# Designing a Helical Binder for an Arginine-Rich Groove

The target is an HPF/RaiA family ribosome-associated protein from an unclassified Acidovorax; the sequence shown may be one domain of it. The binder is a 70-residue helical miniprotein.

Target sequence: MQILFKSRHPEAAVMREVVERRVRFVLRRLSALVPRVDVKLVDVNGPRGGIDKRCQIELRTDGAGPVVVSSVAKDWRTALDGALARAVRLVLRVWRRATVARRPRQHGFELES

Starting binder, the first parent sequence: DEELERFARMFREDPDAFLEAFRRYLRERGREADEDTIDALVYTFKLFAENGEELSAEEFEELFEIFFNQ

Backbone model:
């Protein structure tokens, strides 16, 4: 599983190791389904403060186009954890589709559902 | 699996108690279970709990399958 980290904010850049460690810790058992993960940290509101840190996770999967989740919070770690929770749920949907597609069908009468 | 359904209910009712009980369950059931795998799965459930995400019994079982039967 390849993890790419991007940030234009110097404060967020120090999060690289945390991001890579967390993403790998949570998603490595799913790496067959998700060969590449792009993580981007953005300060949404800048000097205004408040809930202003966004973590965006783009998941690249086999056979499906890229899917993107994000979370916004007061700090980078909370935003990362929220985005990871959403990423895991998306990977479960990919896994479910892959599992269903590999089950043998009964003859005839199947729906394209 | 009756035990996984019970844990799914416990997760919804008391996530902190669930995390402790579930970690113990995994260690007792899987003597050969990798501690890193146990820690990763418990942490993953903690992410859902702390972010207000509910898990269905099906999703709970799917995560268990993915982490331990790959």
């Amino acid at each position: 599983m390849q993890i790419l980290f991007k940030s234009r904010h110097p404060e967020a850049a120090v999060m690289r190791e945390v991001v890579e460690r967390r993403v790998r810790f949570v998603l490595r058992r799913l790496s067959a389904l998700v060969p590449r993960v792009d993580v981007k940290l953005v300060d949404v509101n800048g000097p205004r403060g408040g809930i202003d840190k966004r973590c965006q996770i783009e998941l690249r999967t086999d056979g499906a186009g890229p899917v993107v989740v994000s979370s916004v919070a007061k700090d980078w770690r909370t935003a990362l954890d929220g985005a990871l929770a959403r990423a895991v749920r998306l990977v479960l949907r990919v896994w479910r589709r892959a599992t269903v597609a590999r089950r043998p069908r009964q003859h005839g009468f199947e729906l394209e559902s | 699996d009756e035990e996984l359904e019970r844990f799914a209910r416990m997760f919804r009712e008391d996530p902190d108690a669930f995390l402790e009980a579930f970690r113990r369950y995994l260690r007792e059931r899987g003597r050969e279970a990798d501690e890193d795998t146990i820690d990763a799965l418990v942490y993953t459930f903690k992410l859902f709990a702390e972010n207000g995400e509910e898990l269905s019994a099906e999703e709970f079982e799917e995560l268990f399958e993915i982490f331990f039967n790959q």

The site poses a mixed chemical problem. The target offers a greasy strip (Phe25, Val26, Leu84, Ala85, Val88, Leu92, Trp95) edged by positive charge (Arg22, Arg29, Arg89, Arg96), with one acidic residue, Asp81, among them. A binder must bury nonpolar side chains against the strip and also satisfy the arginines. The starting binder does this with its third and fourth helices and the loop between them. Everything here, structures and outcomes alike, is computed by a structure prediction model; no experiment has tested it.

## 1. L47Y + E62M

Problem: If we swap in the L47Y + E62M variant, is the binder predicted to hold onto the target any differently?

Solution: Yes, it is predicted to lose hold, by a large margin, so the parent sequence stays. In the parent, the binder's Leu47 (helix 3) lies against the target's Val26 and Asp81, while Glu62 (helix 4) covers Trp95 and pairs its charge with Arg96. With both replacements the model finds no pose it trusts. Methionine cannot pair with Arg96, which may contribute, but the two changes cannot be separated.

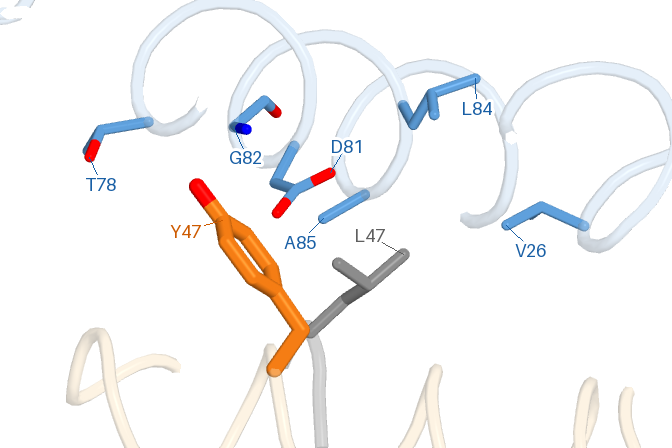
Close-up of L47Y, with the old side chain in gray, the new one in orange and the target's Val26, Thr78, Asp81, Gly82, Leu84 and Ala85 in blue. Throughout, dashed lines are the polar contacts of just the one model drawn; the text follows the consensus of the predictions, so the two can differ.

## 2. E53Y

Problem: Consider E53Y. Is it predicted to raise, lower, or preserve binding to the target?

Solution: It is predicted to lower it, and the parent sequence is kept. The binder's Glu53, in the loop between helices 3 and 4, forms salt bridges with the target's Arg86 and Arg89. Tyr53 still touches both arginines, adds Ala85 and hydrogen-bonds to Arg86, but the binder's Phe48 loses its packing on Arg89. The likely cost is charge: tyrosine is neutral and cannot replace a salt bridge.

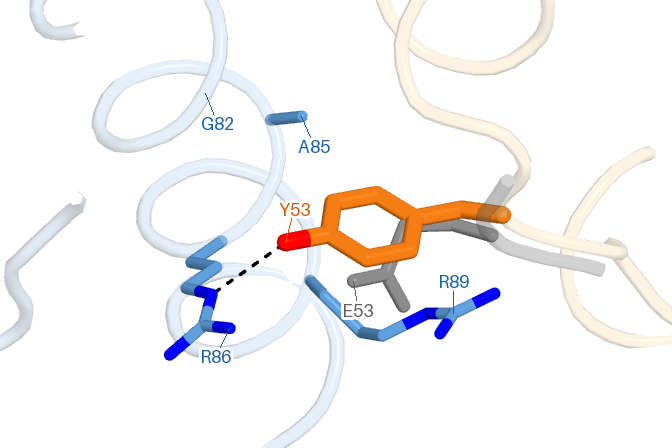
Close-up of E53Y with the target's Gly82, Ala85, Arg86 and Arg89.

## 3. F7L

Problem: Is the F7L variant predicted to bind the target less well than the parent sequence?

Solution: No, it is predicted to bind better, and it becomes the new parent sequence. Residue 7 sits in the binder's helix 1, away from the interface, and neither Phe7 nor Leu7 makes a steady contact with the target. The contacts therefore don't explain the gain. An effect within the binder itself is possible, but nothing here shows one.

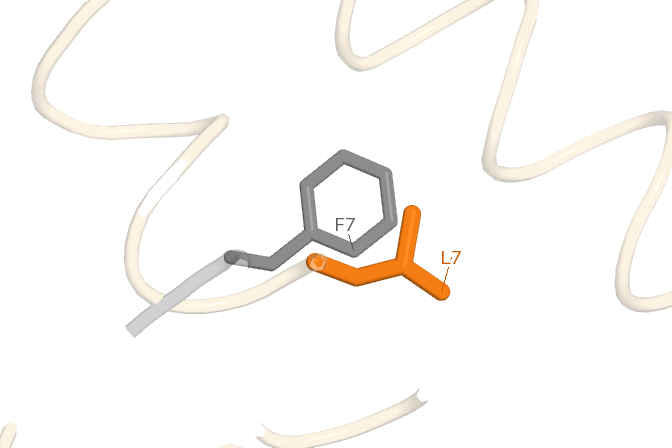
Close-up of F7L, where no target residue is close enough to be drawn.

## 4. I66F

Problem: I'd be very thankful if you could tell me whether the I66F variant is predicted to lose or gain affinity relative to the parent sequence.

Solution: It is predicted to lose affinity, so the parent sequence is unchanged. The binder's Ile66, on helix 4, packs against the target's Leu30 and Trp95. Phe66 reaches these and also Arg29 and Leu92. Meanwhile its neighbors give ground: Glu59 comes off Leu92, Glu62 off Trp95 and Leu63 off Val88. The larger ring probably crowds a surface that the smaller isoleucine shares comfortably.

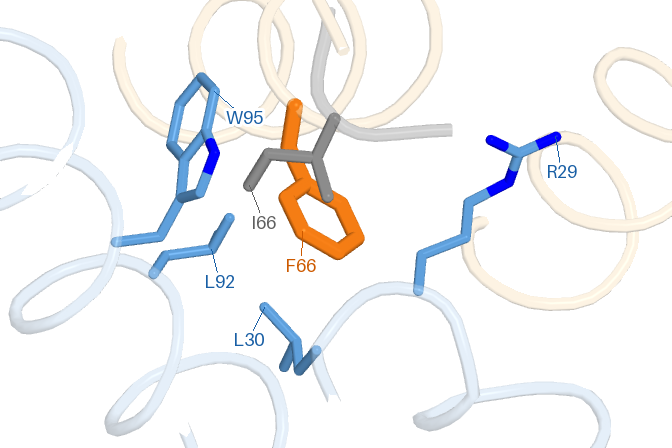
Close-up of I66F with the target's Arg29, Leu30, Leu92 and Trp95.

## 5. L47F + E58V

Problem: Suppose the parent sequence takes on L47F + E58V. Does the model expect the binder to grip the target any differently?

Solution: Yes, it expects a much weaker grip, and the parent sequence stays. Leu47 on the binder's helix 3 nestles among the target's Val26, Asp81 and Leu84; Glu58 on helix 4 forms a salt bridge with Arg96. The variant gives no reliable pose, so no new contacts can be read. Valine gives up the charge that faces Arg96, and phenylalanine is bulkier than leucine; either could matter, and the pair doesn't say which.

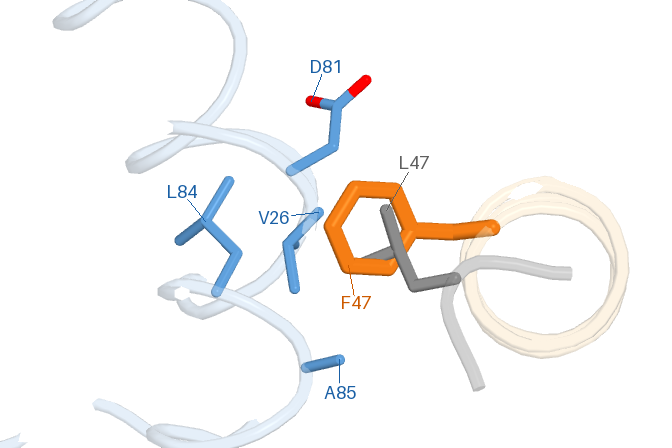
Close-up of L47F with the target's Val26, Asp81, Leu84 and Ala85.

## 6. Y43K + E53Y

Problem: Consider Y43K + E53Y. Should predicted binding rise, fall, or hold steady?

Solution: It should fall, and steeply; the parent sequence is retained. The binder's Tyr43, in helix 3, packs on the target's Arg22, Phe25 and Val26 and hydrogen-bonds to Arg22 and Asp81. Glu53, in the loop, has its salt bridge with Arg89. The model cannot place the double variant with confidence. Both replacements remove useful chemistry, and Lys43 also brings positive charge toward Arg22, a plausible source of repulsion. Their shares of the loss remain unknown.

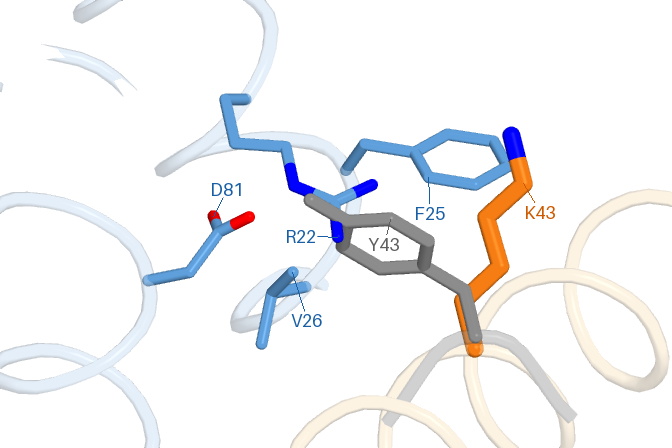
Close-up of Y43K with the target's Arg22, Phe25, Val26 and Asp81.

## 7. F48H + L63M

Problem: Is the F48H + L63M variant predicted to bind the target less well than the parent sequence?

Solution: Yes, far less well, so nothing is carried forward. In the parent, the binder's Phe48 (helix 3) covers the target's Ala85, Val88 and Arg89, and Leu63 (helix 4) rests on Val88 and Leu92. No trustworthy pose emerges for the variant. Histidine is more polar than phenylalanine and probably suits this greasy patch poorly, while methionine at 63 stays nonpolar. Still, the pair was tried only together.

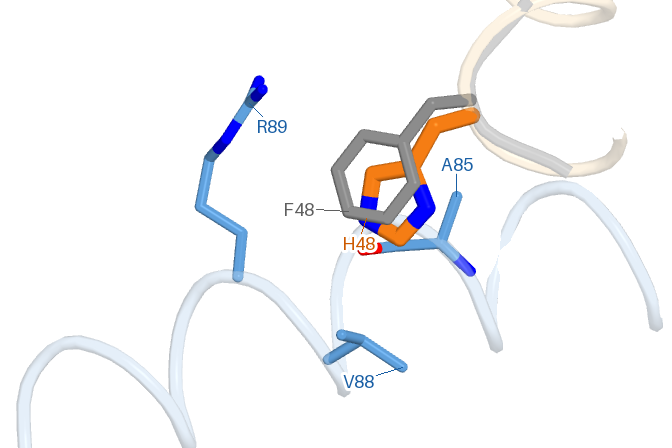
Close-up of F48H, the variant laid onto the earlier design's pose, with the target's Ala85, Val88 and Arg89.

## 8. F48M

Problem: I'd be glad to know whether the F48M variant is predicted to lose or gain affinity relative to the parent sequence.

Solution: It is predicted to gain affinity, and it becomes the new parent sequence. Met48 keeps the binder's packing on the target's Val88 and Arg89 but gives up Phe48's contact with Ala85. Nearby, the backbone of the binder's Glu53 gains a hydrogen bond to Arg89. Methionine is nonpolar and flexible, so it may cover this patch while letting the loop settle closer to the arginine.

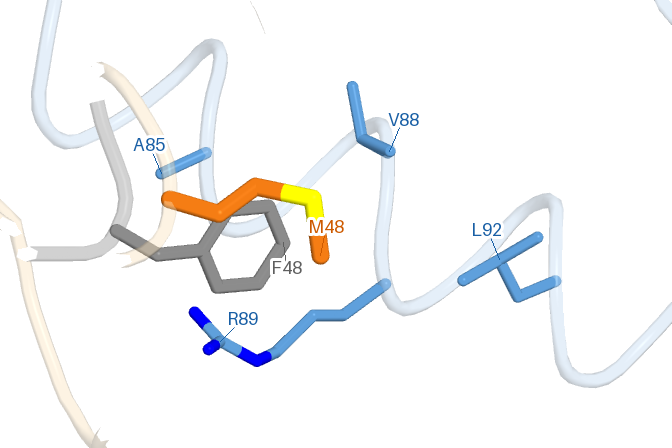
Close-up of F48M with the target's Ala85, Val88, Arg89 and Leu92.

## 9. E58Q + E65I

Problem: If E58Q + E65I goes into the parent sequence, is the binder predicted to hold the target any differently?

Solution: Yes, it is predicted to hold on better, and both replacements enter the parent sequence. On the binder's helix 4, Glu58 has a salt bridge with the target's Arg96, which Gln58 reduces to a slight touch. Residue 65 lies against Trp95 both before and after. Isoleucine is a more natural partner than glutamate for that large aromatic surface, which may outweigh the lost charge pair, though the design doesn't isolate either change.

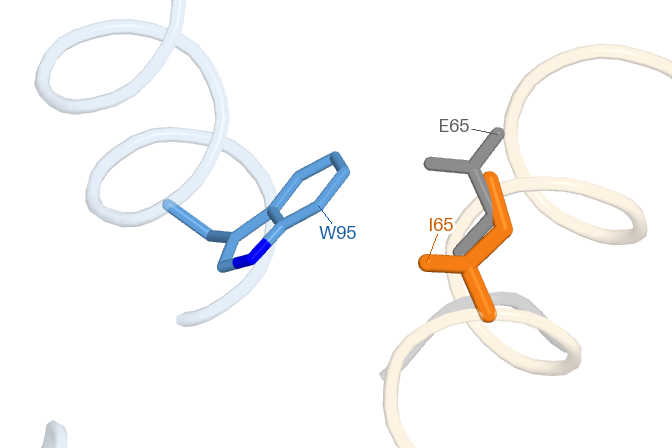
Close-up of E65I with the target's Trp95.

## 10. D36E

Problem: Consider D36E. Is it predicted to raise, lower, or preserve binding to the target?

Solution: It is predicted to preserve it, and the parent sequence stays as it is. Asp36, on the binder's helix 3, only grazes the target's Phe25 and Arg29. Glu36 grazes the same two and Arg28. The replacement keeps the negative charge and adds a little length at the fringe of the interface, which fits the lack of change.

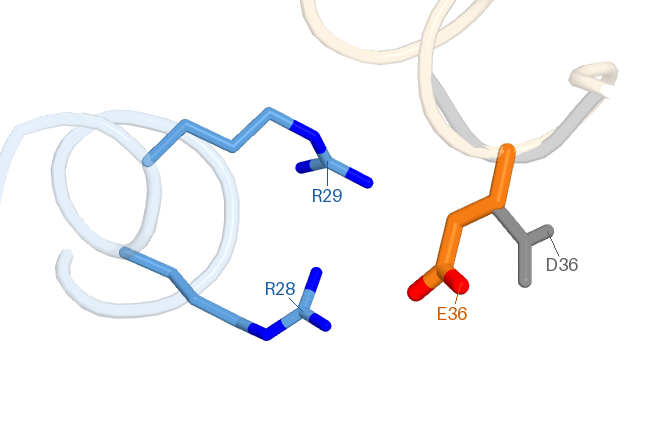
Close-up of D36E with the target's Arg28 and Arg29.

## 11. L55Q

Problem: Does the model expect the L55Q variant to bind the target less well than the parent sequence?

Solution: Yes, less well, so the parent sequence is kept. Leu55, in the binder's loop, has only a glancing contact with the target's Arg89, and Gln55 has no steady one. The larger changes are nearby: the binder's Leu47 loses its packing on Val26 and Ala85, and Asn51 comes away from Asp81. Swapping a nonpolar side chain for a polar one may unsettle the loop and so disturb its neighbors.

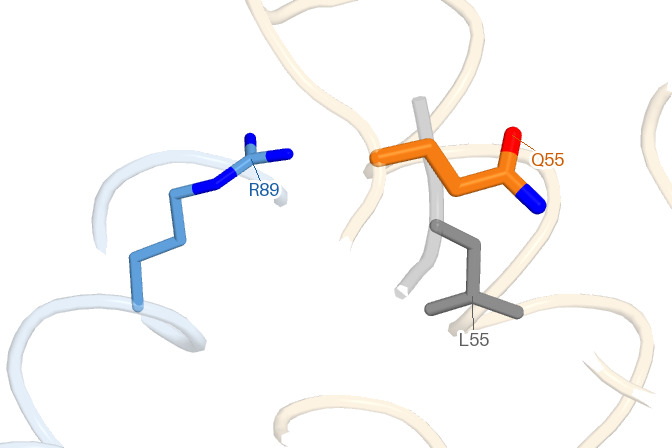
Close-up of L55Q with the target's Arg89.

## 12. L47M + E62D

Problem: Please tell me whether the L47M + E62D variant is predicted to lose or gain affinity relative to the parent sequence.

Solution: It is predicted to lose affinity, and the parent sequence remains. The direct contacts survive: Met47 still packs on the target's Val26, Asp81, Leu84 and Ala85, and Asp62 still meets Trp95 and Arg96. Around them, the binder's Glu53 gains Ala85, but Met48 loses its backbone hydrogen bond to Arg89 and Glu59 its packing on Leu92. These indirect losses may explain the result, without showing which replacement causes them.

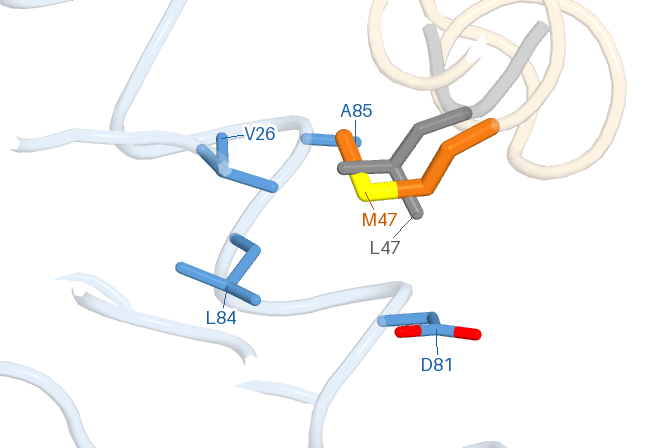
Close-up of L47M with the target's Val26, Asp81, Leu84 and Ala85.

## 13. T37D + E62D

Problem: With T37D + E62D in place, is the binder predicted to hold the target any differently?

Solution: Yes, it is predicted to lose some hold, and the parent sequence stands. Thr37, on the binder's helix 3, packs on and hydrogen-bonds to the target's Arg29; Asp37 instead forms salt bridges with Arg28 and Arg29. Asp62 keeps Glu62's contacts with Trp95 and Arg96. Asn51 and Glu53 gain packing, while Met48 loses its backbone hydrogen bond to Arg89 and Leu63 its packing on Val88. With gains and losses mixed, the contacts don't settle the cause.

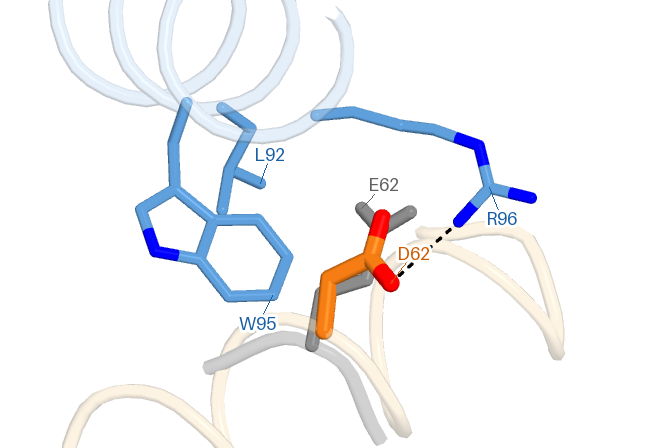
Close-up of E62D with the target's Leu92, Trp95 and Arg96.

## 14. L47K

Problem: Consider L47K, a single replacement. Does it raise, lower, or preserve predicted binding?

Solution: It lowers it drastically, and the parent sequence is untouched. The binder's Leu47 is packed among the target's Val26, Asp81, Leu84 and Ala85. With Lys47 the model no longer settles on a credible pose. Asp81 might seem to invite a positive charge, but the surroundings are mostly nonpolar, and burying a charged side chain there is probably costly.

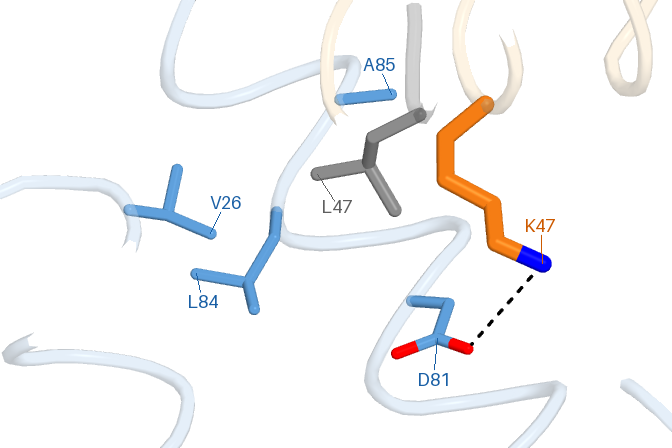
Close-up of L47K with the target's Val26, Asp81, Leu84 and Ala85.

## 15. D36E + F64Y

Problem: Is the D36E + F64Y variant predicted to bind the target less well than the parent sequence?

Solution: No, just as well, and the parent sequence is not replaced. Here Glu36, on the binder's helix 3, forms a salt bridge with the target's Arg29, where Asp36 has only a light touch. Residue 64, on helix 4, has no steady contact with the target as either phenylalanine or tyrosine. The added salt bridge probably sits too near the edge to count for much.

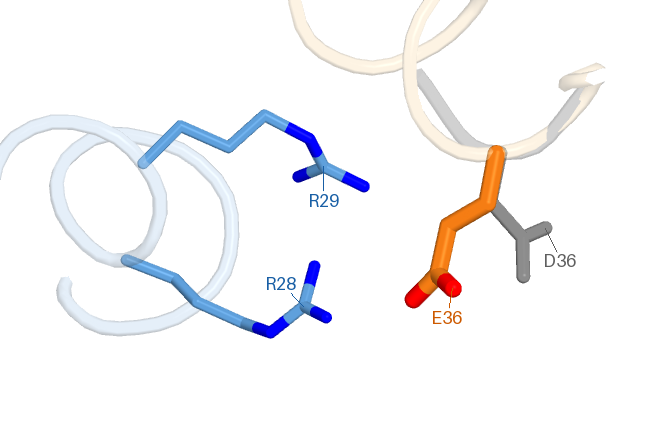
Close-up of D36E with the target's Arg28 and Arg29.

## 16. A40M

Problem: I'd be grateful to learn whether the A40M variant is predicted to lose or gain affinity relative to the parent sequence.

Solution: It is predicted to lose affinity, so the parent sequence holds. Ala40, on the binder's helix 3, packs on the target's Phe25, and Met40 adds Arg28. Asn51 also gains a hydrogen bond to the backbone of Gly82, and Glu53 gains Ala85 and a salt bridge with Arg86. Against this, Met48 loses its backbone hydrogen bond to Arg89. The longer side chain may shift the helix slightly, trading good contacts for poorer ones.

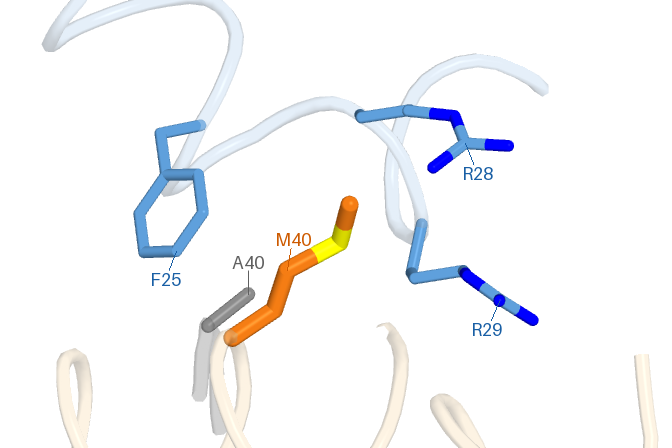
Close-up of A40M with the target's Phe25, Arg28 and Arg29.

## 17. T44M

Problem: If we swap in the T44M variant, is the binder predicted to hold onto the target any differently?

Solution: Yes, it is predicted to lose hold badly, and the parent sequence is unchanged. Thr44, on the binder's helix 3, packs on the target's Val88; Met44 reaches Val26 as well. Asn51 and Glu53 both gain Ala85, while Met48 loses its backbone hydrogen bond to Arg89. These contacts don't account for so large a drop, though the extra bulk in mid-helix may be hard to accommodate.

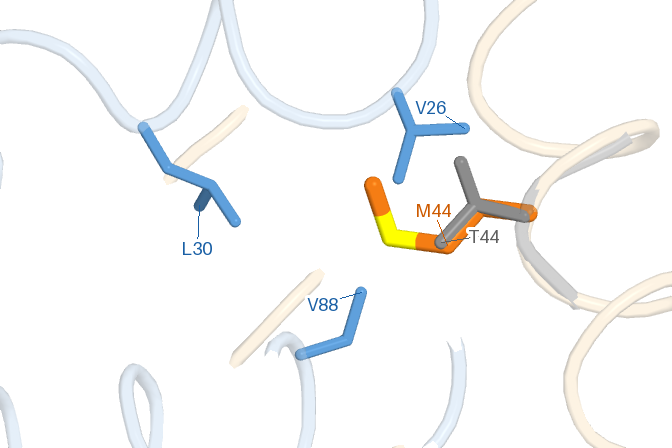
Close-up of T44M with the target's Val26, Leu30 and Val88.

## The final sequence

The overall best carries F7L, F48M, E58Q and E65I, and is predicted to bind far better than the starting binder.

Final binder sequence: DEELERLARMFREDPDAFLEAFRRYLRERGREADEDTIDALVYTFKLMAENGEELSAQEFEELFIIFFNQ

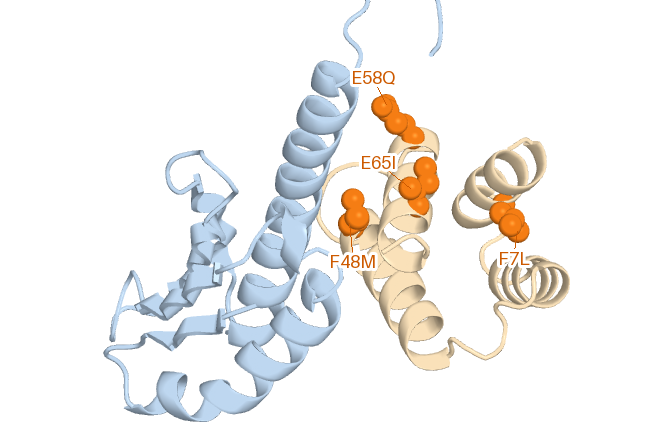
The whole final complex, with the target in pale blue, the binder in pale orange and the side chains that differ from the start as orange spheres.

## What this target wants from a binder

The predictions favor a nonpolar core on helix 3. Position 47 wants leucine: lysine fails there by itself, and tyrosine, phenylalanine and methionine all sit in weaker pairs. Position 48 favors methionine over phenylalanine. Positions 40 and 44 favor small side chains, alanine and threonine, even though methionine touches more of the target. Tyr43 is worth keeping for Arg22, Phe25 and Val26, though its only test came with a second change.

On helix 4, isoleucine at 66 suits Leu30 and Trp95 better than phenylalanine does, and isoleucine at 65 appears to suit Trp95. Glu62 seems best left alone, since every pair that alters it does worse. Position 58 tolerates glutamine in a successful pair, so its salt bridge looks dispensable.

In the loop, position 53 favors glutamate near Arg86 and Arg89, and position 55 favors leucine. Position 36 accepts either acid.

The things to avoid are charge in the greasy core, extra bulk where helix 3 lies close, and the assumption that more contacts mean tighter binding. Several variants here gain contacts and are still predicted to bind less well.